Nanobody variants against a bacterial DUF1330 domain-containing protein

Target sequence: MDVFYQIDITITNPEKFQEYVNHAKPLVEKFGGKMLIRGQQLTNLGGKRDGKLVGIMEFPTVDAARSWYNSKEYQAIIPIRDAGSKSTFILFETVKPHTLN

Starting nanobody, numbered sequentially along the chain: QVQLVESGGGLVQAGGSLRLSCAASGSSISTYVMGWYRQAPGKQRELVAVIFTDGTTYYADSVEGRSTISSDNAKNTVYLQLSSLKPEDTAVYYCNALNVAGVASGTKTTYWGQGTQVTVSS

Computed backbone of the complex, before any changes:
Amino acid sequence: MDVFYQIDITITNPEKFQEYVNHAKPLVEKFGGKMLIRGQQLTNLGGKRDGKLVGIMEFPTVDAARSWYNSKEYQAIIPIRDAGSKSTFILFETVKPHTLN
Amino acid sequence: QVQLVESGGGLVQAGGSLRLSCAASGSSISTYVMGWYRQAPGKQRELVAVIFTDGTTYYADSVEGRSTISSDNAKNTVYLQLSSLKPEDTAVYYCNALNVAGVASGTKTTYWGQGTQVTVSS
Repeated sequence: MDVFYQIDITITNPEKFQEYVNHAKPLVEKFGGKMLIRGQQLTNLGGKRDGKLVGIMEFPTVDAARSWYNSKEYQAIIPIRDAGSKSTFILFETVKPHTLN
Repeated sequence: QVQLVESGGGLVQAGGSLRLSCAASGSSISTYVMGWYRQAPGKQRELVAVIFTDGTTYYADSVEGRSTISSDNAKNTVYLQLSSLKPEDTAVYYCNALNVAGVASGTKTTYWGQGTQVTVSS
């Protein structure tokens, strides 16, 4: 069952954010995660949200997604993440309007 | 190691536009996170815009909608297009290169240009 994080990001310190990304990327891959989509806000056409960047990061299972976030390795780099950005992580279940084969 | 030279600054009337250039030498900009910062008299240096190695851009609130950062890898140059300029945009603008491979190593990871003055008259 596919799941994904929606990650909303405001960058406050590009150097610290890059440091975080360098540590986080191989760890995401270790747990089977994949950054499926990255977005930059163009224009706010209605409503309000925090974060000008969005990431959609897919995992093959809920267990993989939660194990990544709760891992000792990931938890250890959260202070670097928070020194470089303000971010939110929300886990979603994929809902696919799928045509069966 | 990379060296950075900014150009394109000058005096401009409010509402006008400028294109700043940052020519890099010594290394390809494709391996650096490139950014523009500015410092007005009596203020701390602040982020204006950054472009990451994957092409993701990020803009400070103060210039969002009025600025565009872009790169030209063939010319090894990063640009900042500023439009709808306001007197509060008056500052020295600095190009910055962040070496992705050197981040968190404790070695020199950032390189700065000498800056280019932008002055916006009312």

All structures and changes in binding described here are computer predictions, not laboratory measurements.

1. Q: What happens when the binder's serine 28 goes to threonine, threonine 56 to serine and alanine 101 to aspartate? A: The variant is predicted to bind far worse, with no reliable pose, so the starting design remains the reference. Only Thr56, in CDR2, had steady contacts, resting against the target's Gln40 and Leu53. Losing its methyl group may weaken that packing, though the other replacements could also matter.

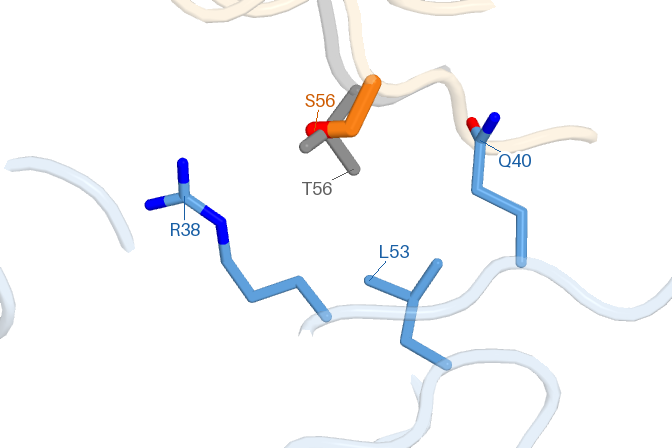
Threonine 56 to serine on the earlier pose, with the old side chain gray, the new orange, and target Arg38, Gln40 and Leu53 blue. Here and below, any dashes link polar atoms that lie close in one sampled model; a bond that most other predictions lack is treated as absent in the text.

2. Q: What about threonine 56 to isoleucine, threonine 57 to tyrosine and valine 103 to glutamine? A: Together they are predicted to be helpful, and this variant becomes the reference. The larger Ile56 adds packing against the target's Arg38. Tyr57 keeps the backbone hydrogen bond to target Gln40 and trades another hydrogen bond for packing. In CDR3, Gln103 retains valine's packing on target Gln18 and Glu19, while adding hydrogen bonds to Asn22 and the backbone of Glu15 and Glu19. An amide plausibly suits this polar helix, but no replacement is isolated.

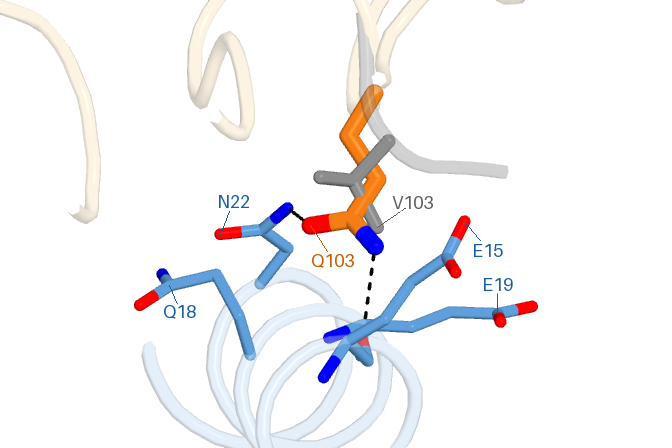
Valine 103 to glutamine, beside target Glu15, Gln18, Glu19 and Asn22.

3. Q: How do leucine 98 to arginine and glutamine 103 to glycine fare in CDR3? A: They are computed to be strongly unfavorable. Arg98 forms a salt bridge with the target's Glu15 but gives up leucine's packing on Glu15 and Gln18. Gly103, lacking a side chain, loses its hold on the helix. The pose shifts, and binder Tyr58 leaves target Thr10, Lys52 and Leu53. The new charge pair apparently cannot offset these losses.

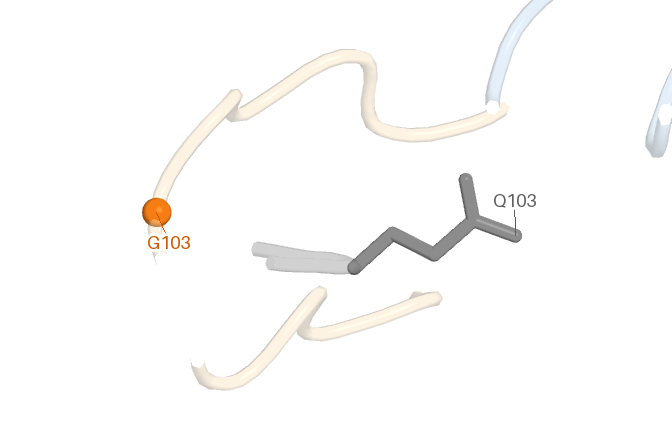
Glutamine 103 to glycine, with the old binder laid onto the new pose and no target residue close enough to draw.

4. Q: What follows from aspartate 54 to glutamate, tyrosine 57 to serine and tyrosine 58 to lysine? A: The variant ranks far worse and finds no dependable pose. In the reference, Asp54 pairs with the target's Arg38, Tyr57 lies against Gln40, and Tyr58 covers Thr10, Ile11, Lys52 and Leu53. Removing both rings and placing a positive charge near target Lys52 could each contribute.

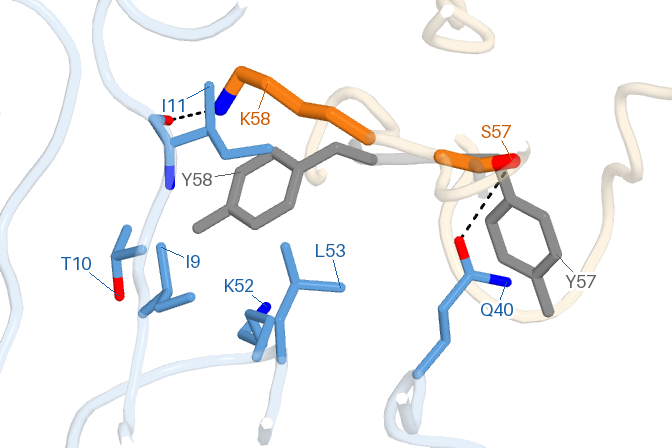
Tyrosine 58 to lysine and tyrosine 57 to serine, near target Thr10, Ile11, Gln40, Lys52 and Leu53.

5. Q: And glycine 55 to tyrosine, tyrosine 58 to alanine and glutamine 103 to valine? A: Predicted binding is much worse, and the binder cannot be placed with confidence. Gly55 only grazed the target's Gln40. Alanine is probably too short to cover the target strands as Tyr58 did, and valine lacks the hydrogen-bonding amide of Gln103.

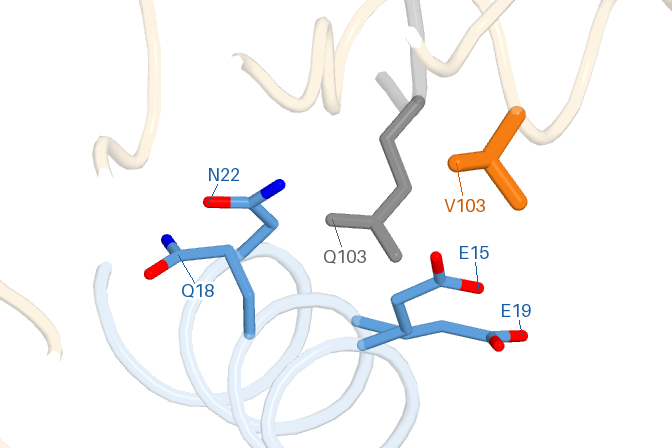
Glutamine 103 to valine, by target Glu15, Gln18, Glu19 and Asn22.

6. Q: What is the effect of tyrosine 58 to tryptophan with leucine 98 to phenylalanine? A: The pair is predicted to be harmful. Trp58 touches the same target residues as tyrosine but loses the hydrogen bond to the Ile11 backbone. Phe98 keeps target Glu15 and loses Gln18. Binder Tyr59 and Gln103 also shed hydrogen bonds, suggesting that the extra bulk disturbs the fit.

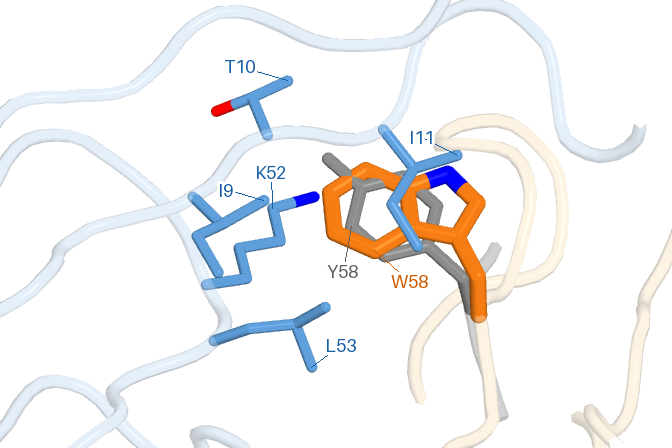
Tyrosine 58 to tryptophan, among target Thr10, Ile11, Lys52 and Leu53.

7. Q: How does phenylalanine 52 to methionine with aspartate 54 to tyrosine compare? A: It ranks worse. Phe52 sat against the target's nonpolar Ile11, Pro14 and Phe17, and methionine misses Phe17. Tyr54 packs against target Val21, Lys25 and Arg38 but cannot form the salt bridge. As the pose moves, binder Thr53 gains target Gln18 while binder Tyr58 loses much of its packing, apparently a poor exchange.

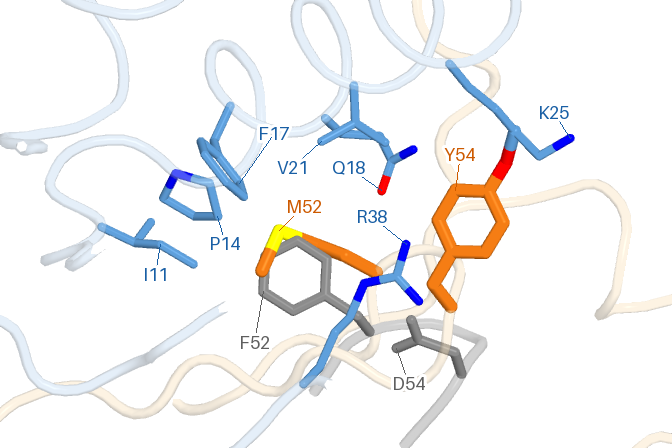
Phenylalanine 52 to methionine and aspartate 54 to tyrosine, with target Ile11, Pro14, Phe17, Val21, Lys25 and Arg38.

8. Q: What comes of phenylalanine 52 to asparagine and glycine 55 to leucine? A: The variant is predicted to bind far worse, without a credible pose. Small, polar asparagine seems ill suited to the target's Ile11, Pro14 and Phe17. Leucine may also strain the CDR2 loop where glycine allowed flexibility.

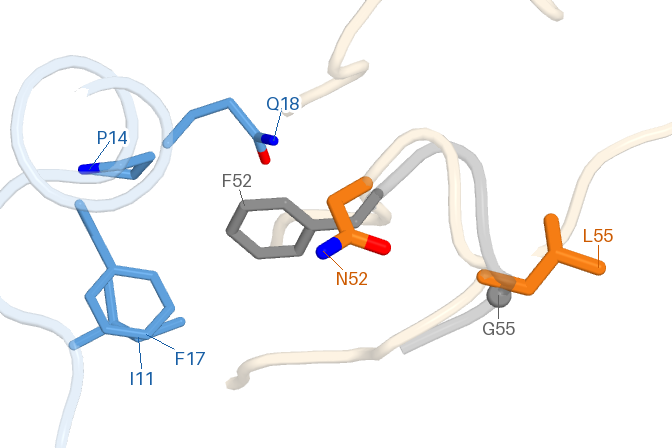
Phenylalanine 52 to asparagine and glycine 55 to leucine, near target Ile11, Pro14, Phe17 and Gln18.

9. Q: What if aspartate 54 goes to glycine and tyrosine 57 to phenylalanine? A: The result is computed to be unfavorable. Phe57 preserves tyrosine's packing and backbone hydrogen bond with the target's Gln40, whereas Gly54 gives up the salt bridge to Arg38. That loss is the likelier cause, although CDR3 also loses some contact with the target helix.

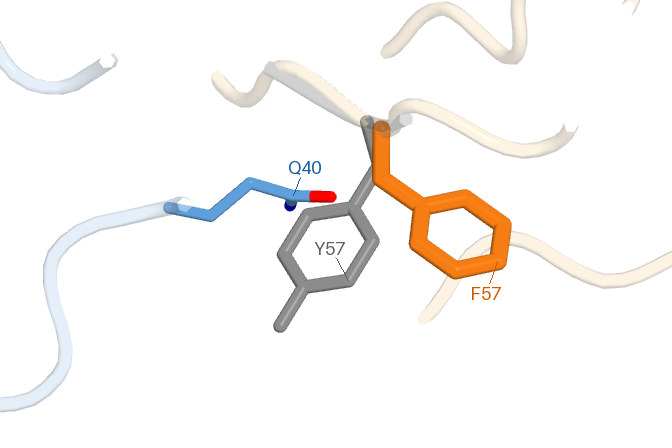
Tyrosine 57 to phenylalanine, next to target Gln40.

10. Q: Where do phenylalanine 52 to asparagine and tyrosine 58 to glutamine leave the design? A: It ranks worse than the reference. Asn52 makes no lasting contact, vacating the target's nonpolar patch. Gln58 loses target Leu53 but still meets Thr10, Ile11 and Lys52 and hydrogen-bonds to the Ile11 backbone. The contacts point more toward position 52.

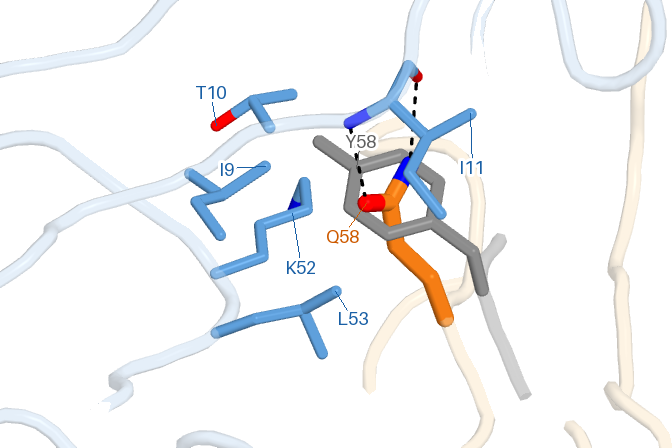
Tyrosine 58 to glutamine, beside target Thr10, Ile11, Lys52 and Leu53.

11. Q: What about isoleucine 56 to threonine, glutamine 103 to valine and threonine 110 to histidine? A: This combination is predicted to bind worse. Thr56 only brushes the target's Arg38 and Gln40 and no longer reaches Leu53. Val103 still packs on the helix, without glutamine's hydrogen bonds. His110, in CDR3, adds a hydrogen bond to target Glu15, seemingly too little to compensate.

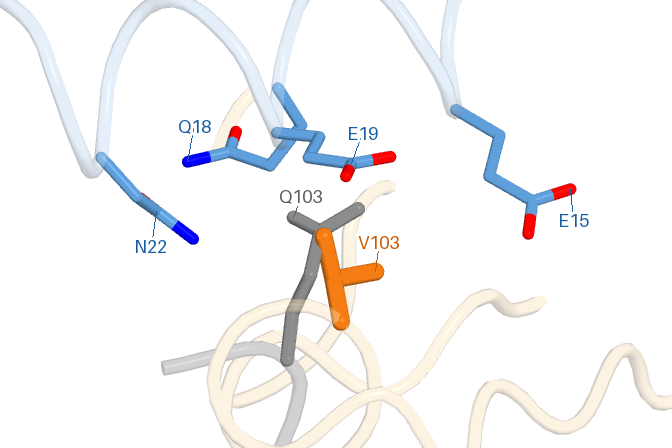
Glutamine 103 to valine, facing target Glu15, Gln18, Glu19 and Asn22.

12. Q: How do tyrosine 58 to glutamine and tyrosine 59 to phenylalanine fare? A: The variant is predicted to bind better and becomes the reference. Gln58 again keeps the hydrogen bond to the target's Ile11 backbone and all of tyrosine's packing except Leu53. Phe59 retains the backbone hydrogen bond to target Lys52. No contact is gained, so the contacts do not explain the improvement, but it strengthens the suspicion against Asn52 in variant 10.

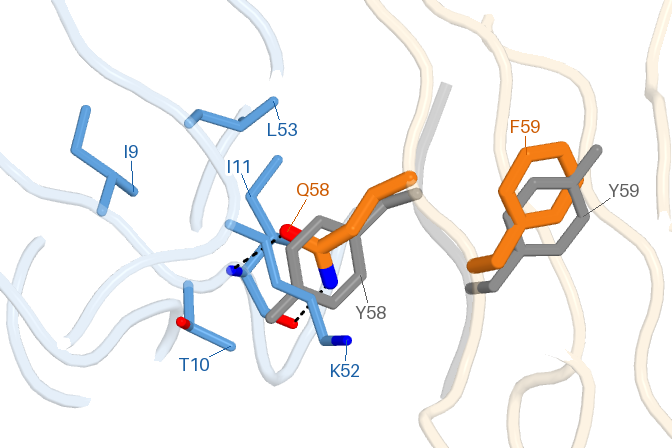
Tyrosine 58 to glutamine and tyrosine 59 to phenylalanine, with target Thr10, Ile11, Lys52 and Leu53.

13. Q: What follows from tyrosine 57 to threonine, glutamine 58 to tyrosine and glutamine 103 to isoleucine? A: These replacements are predicted to be very harmful. Tyr58 regains the target's Leu53, but Thr57 holds Gln40 only through a backbone hydrogen bond. Ile103 packs on target Gln18 and Glu19 with no hydrogen bonds. The losses at 57 and 103 probably dominate.

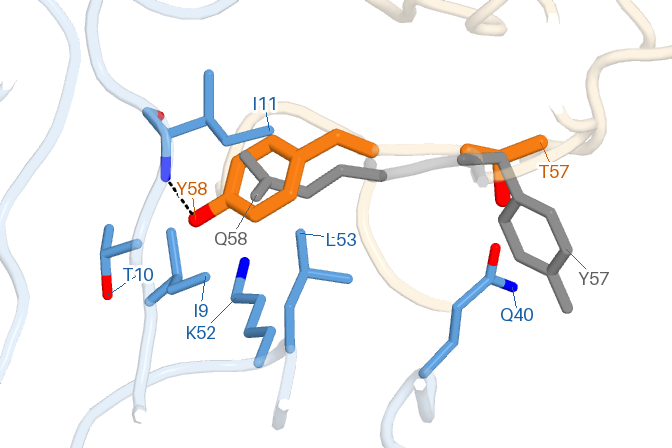
Glutamine 58 to tyrosine and tyrosine 57 to threonine, near target Thr10, Ile11, Gln40, Lys52 and Leu53.

14. Q: And aspartate 54 to proline with isoleucine 56 to serine? A: The variant ranks far worse, and its pose is uncertain. Both old side chains engaged the target's Arg38, aspartate by charge and isoleucine by packing that extended to Leu53. Proline has no charge and may distort the loop, while serine offers little nonpolar surface.

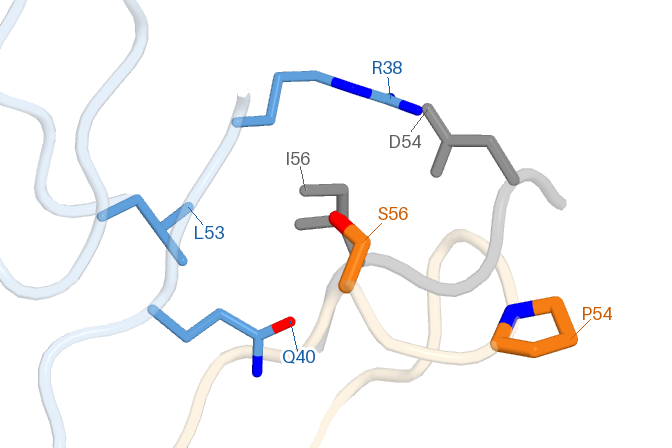
Isoleucine 56 to serine and aspartate 54 to proline on the earlier pose, by target Arg38, Gln40 and Leu53.

15. Q: What happens with isoleucine 56 to leucine, tyrosine 57 to proline and phenylalanine 59 to tryptophan? A: The set is computed to be highly unfavorable. Leu56 keeps the target's Arg38 and Leu53 and adds Gly39. Pro57 retains packing and the backbone hydrogen bond with target Gln40 but drops another hydrogen bond. Trp59 exchanges its backbone bond to target Lys52 for packing on Gln40, and binder Phe52 leaves target Pro14. These modest changes only partly explain so large a fall.

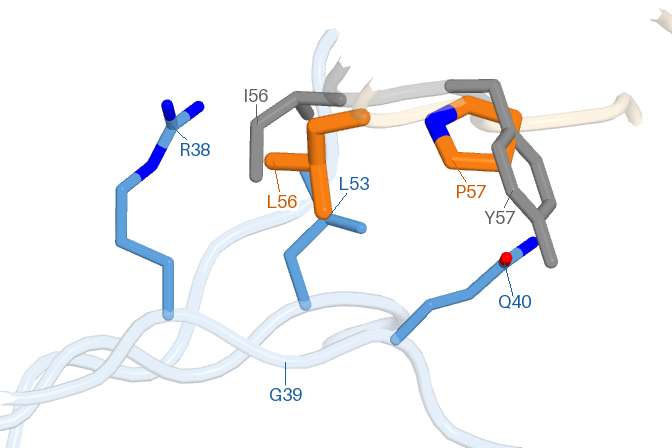
Isoleucine 56 to leucine and tyrosine 57 to proline, with target Arg38, Gly39, Gln40 and Leu53.

16. Q: How do valine 50 to asparagine, isoleucine 56 to threonine and phenylalanine 59 to glutamine compare? A: They are predicted to bind much worse, yielding no trustworthy pose. All three make nonpolar CDR2 positions polar, which may undermine the packing of Val50 on the target's Pro14 and of Ile56 on Arg38 and Leu53.

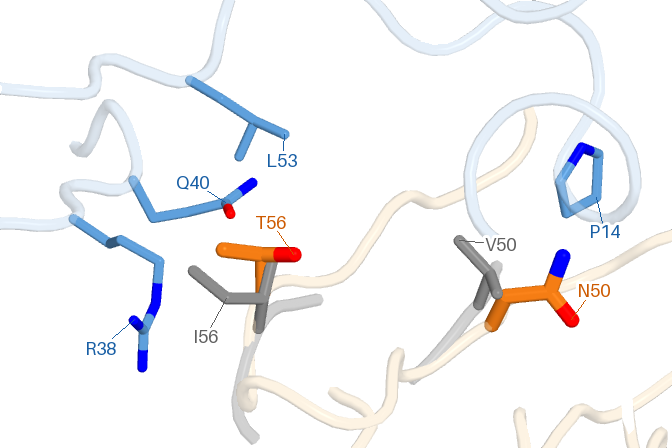
Isoleucine 56 to threonine and valine 50 to asparagine, near target Pro14, Arg38, Gln40 and Leu53.

17. Q: What about phenylalanine 52 to proline, isoleucine 56 to lysine and valine 100 to proline? A: The variant ranks far worse and lacks a reliable pose. Pro52 removes the ring that covered the target's nonpolar patch, and Lys56 brings a positive charge near target Arg38. Pro100 may reshape CDR3 where valine touched target Gln18. Any of these could be responsible.

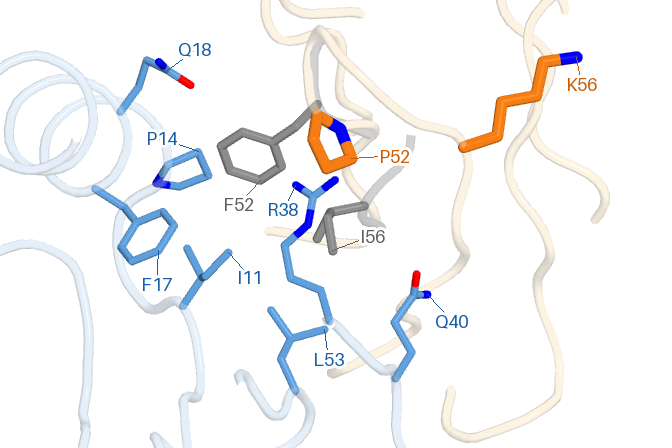
Phenylalanine 52 to proline and isoleucine 56 to lysine on the earlier pose, with target Ile11, Pro14, Phe17, Arg38 and Leu53.

The best design is variant 12, carrying Ile56, Tyr57, Gln58, Phe59 and Gln103. It is predicted to bind far better than the start, with moderate confidence in the modelled interface.

Final sequence: QVQLVESGGGLVQAGGSLRLSCAASGSSISTYVMGWYRQAPGKQRELVAVIFTDGIYQFADSVEGRSTISSDNAKNTVYLQLSSLKPEDTAVYYCNALNVAGQASGTKTTYWGQGTQVTVSS

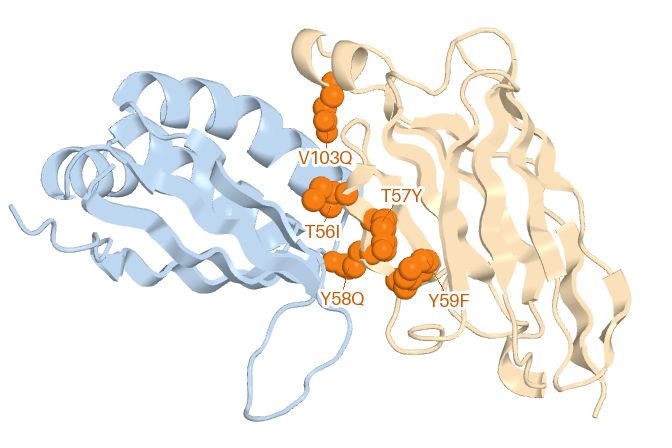
The final complex, with the target pale blue, the binder pale orange and side chains that differ from the start as orange spheres.

Although replacements were always tested in groups, the predictions favor a consistent pattern. CDR2 carries much of the interface, with Phe52 against the target's Ile11, Pro14 and Phe17, Asp54 pairing with target Arg38, and nonpolar Ile56 over target Arg38 and Leu53. Binder position 57 suits a ring against target Gln40. Position 58 suits glutamine or tyrosine, both able to hydrogen-bond to the target's Ile11 backbone, and Phe59 keeps a backbone bond to target Lys52. In CDR3, the predictions favor Leu98 for packing and Gln103 for hydrogen bonding along the target helix from Glu15 to Asn22.

Variants rank worse when they remove the ring at binder position 52 or the charge at 54, make 56 polar, take the amide from 103, or introduce prolines or tryptophans into CDR2. Extra bulk or a new charge pair generally does not make up for the contacts it displaces.